The starting design is a 63-residue minibinder whose two helices lie against a largely helical surface of its target, a Crp/Fnr family transcription regulator from Ectothiorhodospiraceae.

Target sequence: MGDTDNFTSLRSSRLTAGLTDEQVERLAGISLCRRLEDNEKLFQEGETDDTLCVITSGRLAVTRNVGGGGEVTLHVMQAGDLAGEMGFVGGRPHSASLRAMGRPTVCTFTRADFEALVDSDPWLVYRVMKNIVQVGHDILHRMNAQFVEMSNYITHQHGRY

Starting binder sequence: MSEELREELEELILAAEYQLEQSEFILENFGPFMPGEFYERNKETYEEGKEILERAKEILEEN

The two are predicted to dock like this:
Amino acid sequence: MGDTDNFTSLRSSRLTAGLTDEQVERLAGISLCRRLEDNEKLFQEGETDDTLCVITSGRLAVTRNVGGGGEVTLHVMQAGDLAGEMGFVGGRPHSASLRAMGRPTVCTFTRADFEALVDSDPWLVYRVMKNIVQVGHDILHRMNAQFVEMSNYITHQHGRY
Amino acid sequence: MSEELREELEELILAAEYQLEQSEFILENFGPFMPGEFYERNKETYEEGKEILERAKEILEEN
């Protein structure tokens, strides 16, 4: 474990929006926060784990293997972003790998440790799950707007018919 | 379209496919436990995203 203050790292993330400081402390208590090495793979495509990851500083590349040993970068994640939702929620294999760019910091926790909080603080569990959904919603909402703008621009350029 | 714009669209499509896959799974597993209005807004954005992704793929094929 690095010397990173788990509370401080998690407090600033979107994952803990609306939580009290006491609730963030409880989440921090089940979290492992650490610095990754350059090119370290946090999640590997095709593997299964039940870990949710919050990026607290730096960037991670979302990558997918292409034939011949190459990788394509699908997206670059930044501080505040989440990864691992599918494995965390239902144990699905990762559909992409996460590779550290430089030396980012992350906080992770498992589904089992998170679910153990249900008996002591079900409101915390509910709020965190809602925040996970909200982050995904916001990402999709922005992507929808980008697509509409880009498609209108492209069809105006090419739609001279 | 320019090659730069084509590349941007292709990258956005890949990112959207990844995010839609994540969101579909989350909504299927958490949706039943969310307040109705919150769930419906999120589902609507997801469905809109699916429709828009299909349109983006059509534009890529046509240009």
């Amino acid at each position: 474990m690095g010397d990173t203050d788990n509370f401080t790292s998690l407090r600033s993330s979107r994952l803990t929006a609306g939580l009290t400081d006491e609730q963030v402390e409880r989440l921090a208590g089940i979290s492992l926060c650490r610095r990754l090495e350059d090119n370290e793979k946090l999640f590997q495509e095709g593997e299964t784990d039940d870990t949710l990851c919050v990026i607290t500083s730096g960037r991670l590349a979302v990558t997918r293997n292409v034939g011949g040993g190459g990788e394509v970068t699908l997206h670059v994640m930044q501080a505040g972003d989440l990864a691992g939702e599918m494995g965390f929620v239902g144990g699905r294999p990762h559909s992409a790998s996460l590779r550290a760019m430089g030396r980012p910091t992350v906080c992770t926790f498992t589904r089992a440790d998170f679910e153990a909080l249900v008996d002591s603080d079900p409101w915390l569990v509910y709020r965190v799950m809602k925040n996970i959904v909200q982050v995904g919603h916001d990402i999709l909402h922005r992507m929808n707007a980008q697509f509409v703008e880009m498609s209108n621009y492209i069809t105006h350029q090419h739609g001279r018919y | 379209m320019s090659e730069e714009l084509r590349e941007e669209l292709e990258e956005l499509i890949l990112a959207a496919e990844y995010q839609l896959e994540q969101s579909e799974f989350i909504l299927e597993n958490f949706g039943p436990f969310m307040p109705g209005e919150f769930y419906e807004r999120n589902k609507e954005t997801y469905e809109e995203g699916k429709e828009i992704l299909e349109r983006a793929k059509e534009i890529l094929e046509e240009n």

The binder's first helix runs from target F147, M150 and I154, past I139 and M143, to a patch around E85, M86 and V89. After a loop, its second helix returns along target V133, H137 and N144. All structures and changes in binding described here are computed, not measured. Each mutant is made from the best design so far, the incumbent, and compared with it.

## Mutant 1: F38R

Binder F38, in the second helix, rests against target K130, V133 and Q134. Taken on its own, F38R appears neutral for predicted binding, and the starting design remains the incumbent.

The arginine gives up those contacts and only grazes target H137. Elsewhere, binder M1 leaves target H158, and binder I13 leaves target F147. The contacts do not explain why these losses are tolerated.

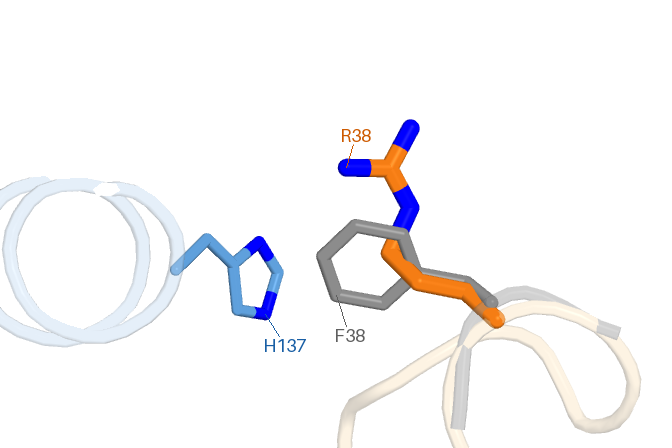
F38R near target H137, with the old binder laid onto the new pose, the old side chain in gray, the new one in orange and the target residue in blue. The close-ups each come from a single predicted structure, whose polar contacts are dashed; the text follows the consensus of the predictions, so the two can differ.

## Mutant 2: I26L

Binder I26, in the first helix, touches target E85, V89 and V133. Under I26L, predicted binding is preserved, and the incumbent stays.

Leucine keeps target E85 and V133 and trades V89 for I132. The two side chains share their size and nonpolar character, which probably makes this an even exchange.

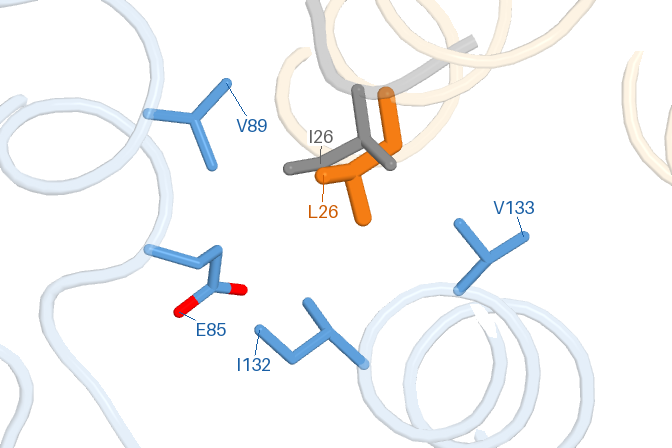
I26L among target E85, V89, I132 and V133.

## Mutant 3: Q19I

Binder Q19, in the first helix, lies against target I139, L140 and M143. The predicted effect of Q19I is reduced engagement with the target, so glutamine stays.

The mutant cannot be placed reliably on the target, leaving no trustworthy contacts to explain the result. Nonpolar neighbors alone are apparently a poor guide to whether isoleucine will suit a site.

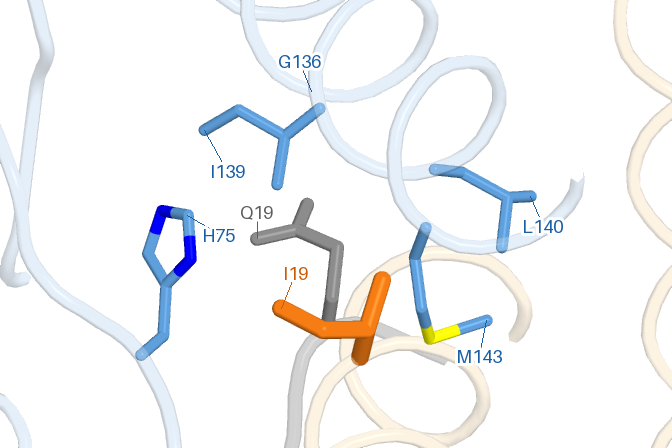
Q19I with target H75, G136, I139, L140 and M143.

## Mutant 4: Q22R

Binder Q22, a turn farther along the first helix, contacts target M86. Following Q22R, the complex is predicted to be more stable, and this mutant becomes the incumbent.

Arginine forms a salt bridge with target E85 and a hydrogen bond to the backbone of target L82. Its long side chain ends in a positively charged group that can donate several hydrogen bonds, and reaching both partners is the likely source of the gain.

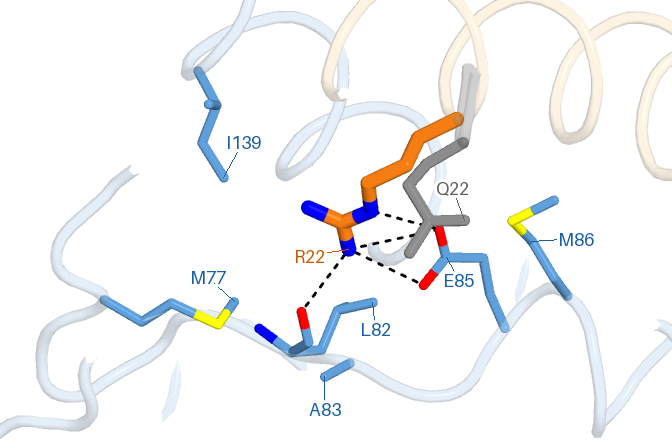
Q22R with target L82, A83, E85 and M86.

## Mutant 5: P35I

Binder P35 sits in the loop between the helices, just brushing target Y126. By itself, P35I appears to leave predicted binding unchanged, and it is not carried forward.

Isoleucine finds no lasting partner on the target. The loop position seems too peripheral for this nonpolar side chain to bury useful surface.

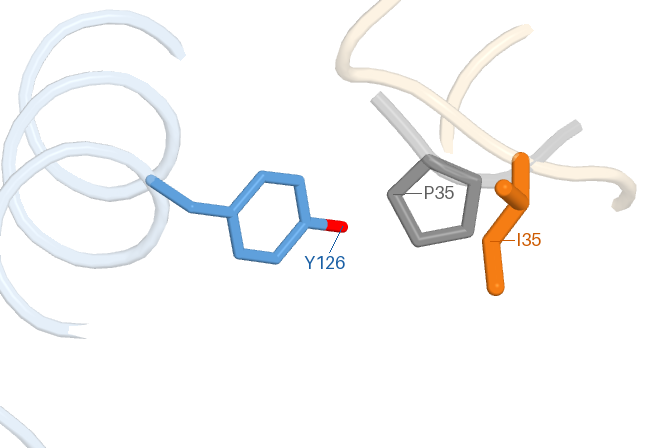
P35I and target Y126.

## Mutant 6: E48N

Binder E48, in the second helix, makes only glancing contact with target N144. Binding under E48N is predicted to hold steady, so the incumbent keeps its glutamate.

Asparagine meets target N144 just as lightly. Shortening the side chain and removing its charge probably matter little because neither residue engages the target closely.

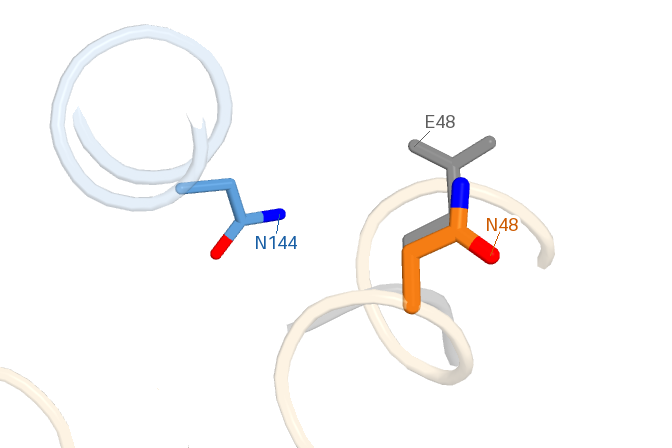
E48N beside target N144.

## Mutant 7: F25R

In the incumbent's first helix, F25 spreads across target E85, M86, V89, G90 and R92. With F25R, modelled target engagement is comparable to the incumbent's, and phenylalanine stays.

Arginine retains only target R92, bringing like charges close together. That looks unfavorable, but binder A16 now reaches target M143 and binder M34 reaches target Y126. These gains may compensate, though the local contacts do not explain the tie.

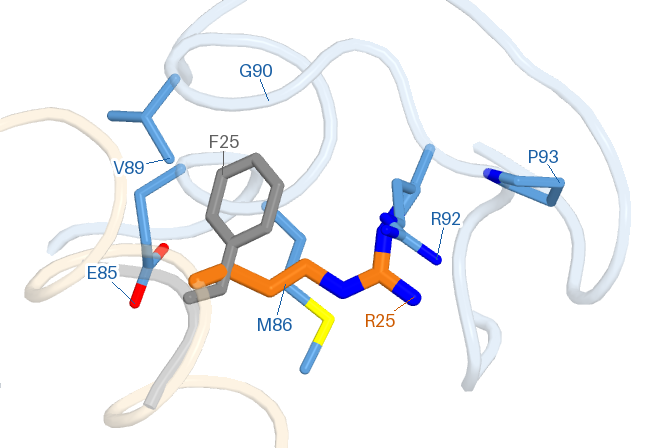
F25R with target E85, M86, V89, G90 and R92.

## Mutant 8: I26M

With Q22R in place, binder I26 touches target E85 and V133. Following I26M, the modelled complex is far more stable, and the incumbent becomes Q22R/I26M.

Methionine keeps both contacts and adds target V89 and I132. Leucine, tried in the starting design, gains one of those only while losing the other. A longer, unbranched and flexible side chain probably fills this mostly nonpolar pocket more completely than either branched one.

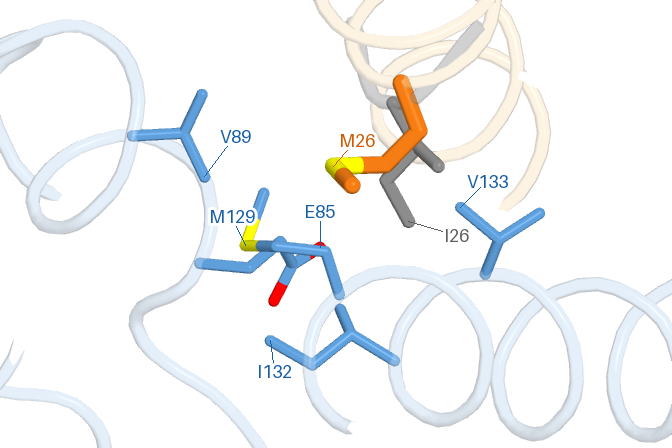
I26M among target E85, V89, M129, I132 and V133.

## Mutant 9: F30L

Binder F30, near the end of the first helix, nestles against target Y126, M129, K130 and V133. Taken alone, F30L is predicted to disfavor binding, and it is dropped.

Leucine holds target M129 and V133 and picks up V89, but loses Y126 and K130. The broad aromatic ring probably spans this patch in a way the smaller side chain cannot.

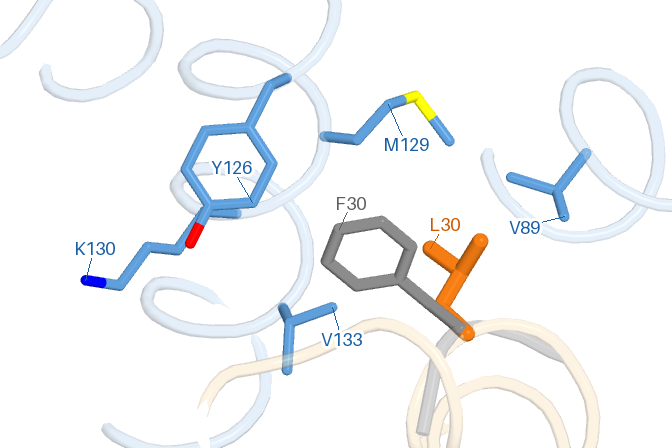
F30L with target V89, Y126, M129, K130 and V133.

## Mutant 10: A16V

Binder A16, midway along the first helix, contacts target M143 and F147. Computed binding is preserved under A16V, leaving the incumbent in place.

Valine touches target M143 alone, while binder L9 takes over from I13 against target F147. The added bulk seems to redistribute the packing without a net benefit.

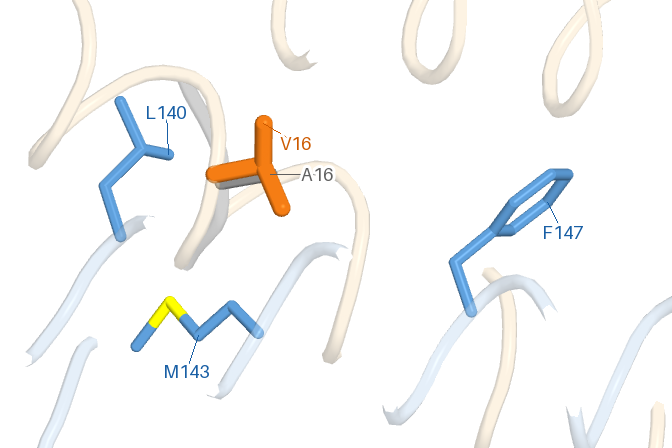
A16V near target L140, M143 and F147.

## Mutant 11: M26Q

Binder M26 occupies the pocket lined by target E85, V89, I132 and V133. The predicted effect of M26Q is a large reduction in target engagement, so methionine is retained.

Glutamine forms a hydrogen bond to target E85 and still touches V133, but loses V89 and I132. It is unbranched and nearly as long as methionine, which suggests that reach must come with nonpolar character. The new hydrogen bond probably cannot repay the lost packing and the cost of taking an amide out of water.

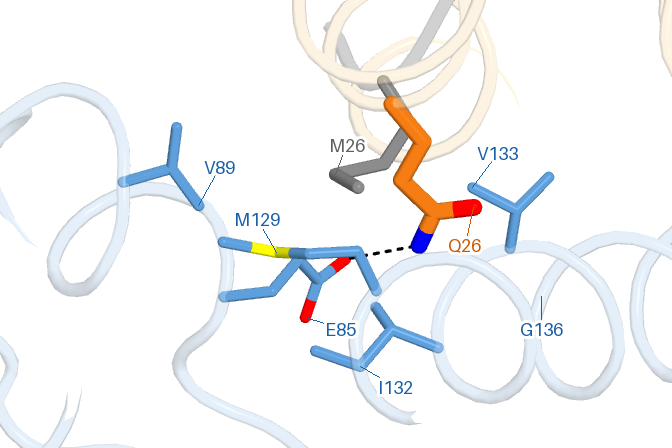
M26Q among target E85, V89, I132 and V133.

## Mutant 12: G49L

Binder G49, in the second helix, has no side chain and only skims target N144. Following G49L, the complex is expected to be less stable, and glycine stays.

Leucine contacts target M143, N144 and F147, with a backbone hydrogen bond to N144. Meanwhile, binder S23 replaces L20 against target L140, and binder I59 leaves target S151. The bulk may shift the helices from a better fit, so that richer local contacts come at a cost to the whole.

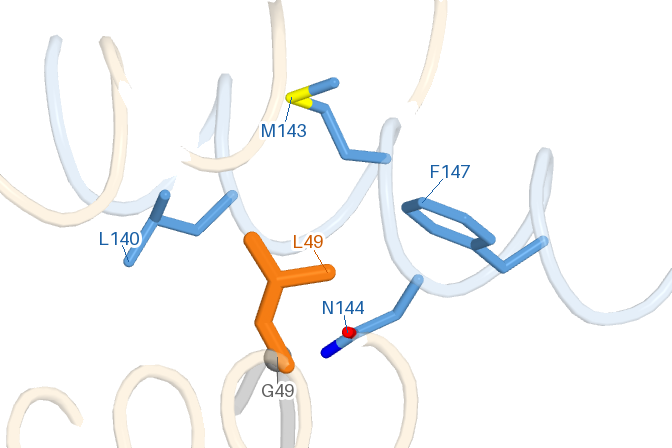
G49L with target L140, M143, N144 and F147.

## Mutant 13: F38L

Binder F38 still lies against target K130, V133 and Q134. On its own, F38L is predicted to disfavor binding strongly, and the incumbent is unchanged.

Leucine keeps target K130 and V133 but loses Q134, and binder M26 slips away from target E85 and V89. Losing the ring cannot be the whole explanation, since the starting design tolerates F38R. The harm may come from disturbing binder M26, which that design lacks, but the two mutants differ in both background and replacement, so this remains uncertain.

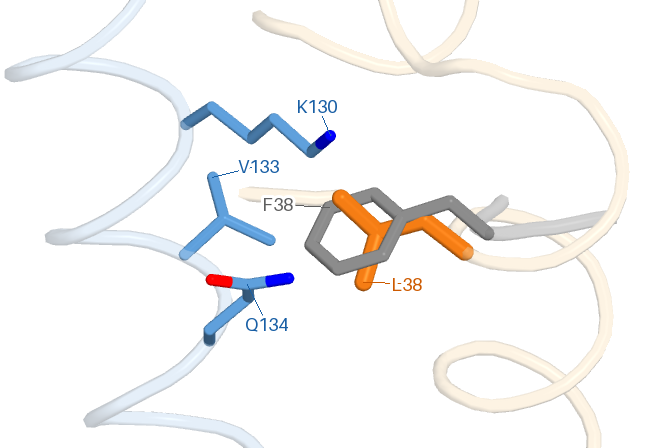
F38L beside target K130, V133 and Q134.

## Mutant 14: L12Y

Binder L12, in the first helix, sits against target Q146, F147 and M150. Under L12Y, predicted binding is improved, and the incumbent becomes L12Y/Q22R/I26M.

Tyrosine keeps those neighbors, extends to target M143 and forms a hydrogen bond to its backbone. The ring probably preserves the nonpolar packing while the hydroxyl adds a polar anchor. Elsewhere, binder T45 gains a hydrogen bond to target H137, and binder R55 meets target F147 as binder I13 and A16 withdraw from it.

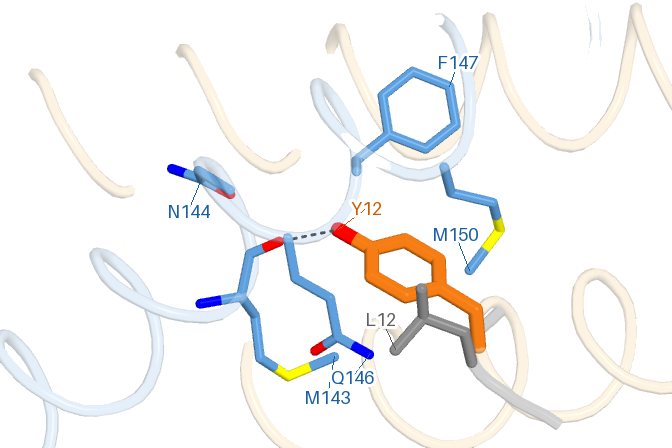
L12Y with target M143, N144, Q146, F147 and M150.

## Mutant 15: Q19I

In the present incumbent, binder Q19 touches target I139 and M143. Q19I reduces predicted target engagement in this background too, and it is not kept.

This time the contacts can be read: isoleucine lies against target I139 and L140 and loses M143. A shorter side chain that branches close to the backbone may fit less well than glutamine. The same outcome in two backgrounds suggests that the preference belongs to the site.

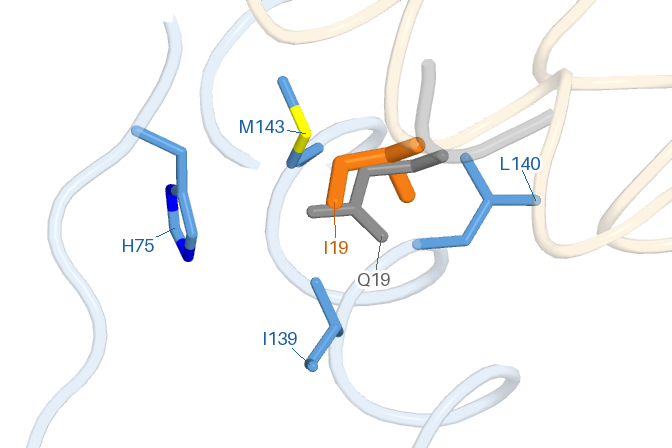
Q19I with target H75, I139, L140 and M143.

## Mutant 16: E11Q

Binder E11, in the first helix, has no persistent contact with the target. Following E11Q, the modelled complex is about equally stable, and the incumbent stands.

Glutamine lightly brushes target V72 and T73, and binder M1 regains its contact and backbone hydrogen bond with target H158. Position 11 probably lies too near the rim for the loss of its charge to matter much.

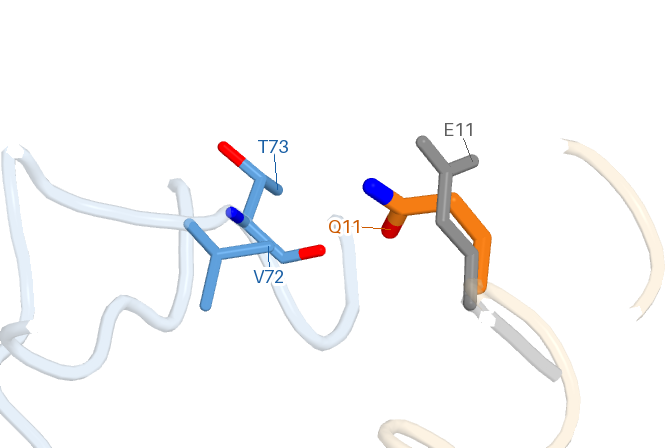
E11Q near target V72 and T73.

## The final design and what the target favors

The best design overall is L12Y/Q22R/I26M. It is predicted to bind far better than the starting design, and its interface is modelled with confidence.

Final binder sequence: MSEELREELEEYILAAEYQLERSEFMLENFGPFMPGEFYERNKETYEEGKEILERAKEILEEN

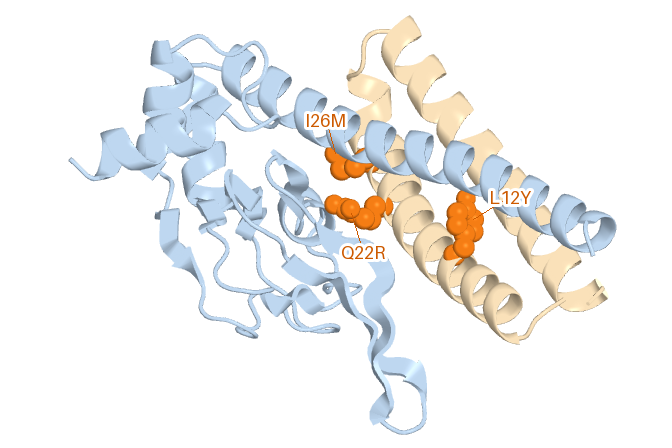
The whole final complex, with the target in pale blue, the binder in pale orange and the side chains of L12Y/Q22R/I26M as orange spheres.

The predictions favor a first helix whose side chains match the target in both reach and chemistry. The largest gain comes at binder position 26, where flexible, nonpolar methionine spans target V89, I132 and V133. Position 22 favors a long, positive side chain that reaches target E85 and the L82 backbone. Position 12 favors tyrosine, which can cover target F147 and M150 while hydrogen bonding to the M143 backbone.

Around these anchors, the predictions favor keeping the binder's aromatic F30 and F38 against target K130 and V133, along with glutamine at position 19 and glycine at 49. They argue against a polar amide at 26, isoleucine at 19, and leucine at 30, 38 or 49. The replacements tried at binder positions 11, 16, 25, 35 and 48 make little predicted difference. On this target, an added hydrogen bond or extra nonpolar bulk seems to help only when it suits the surrounding packing.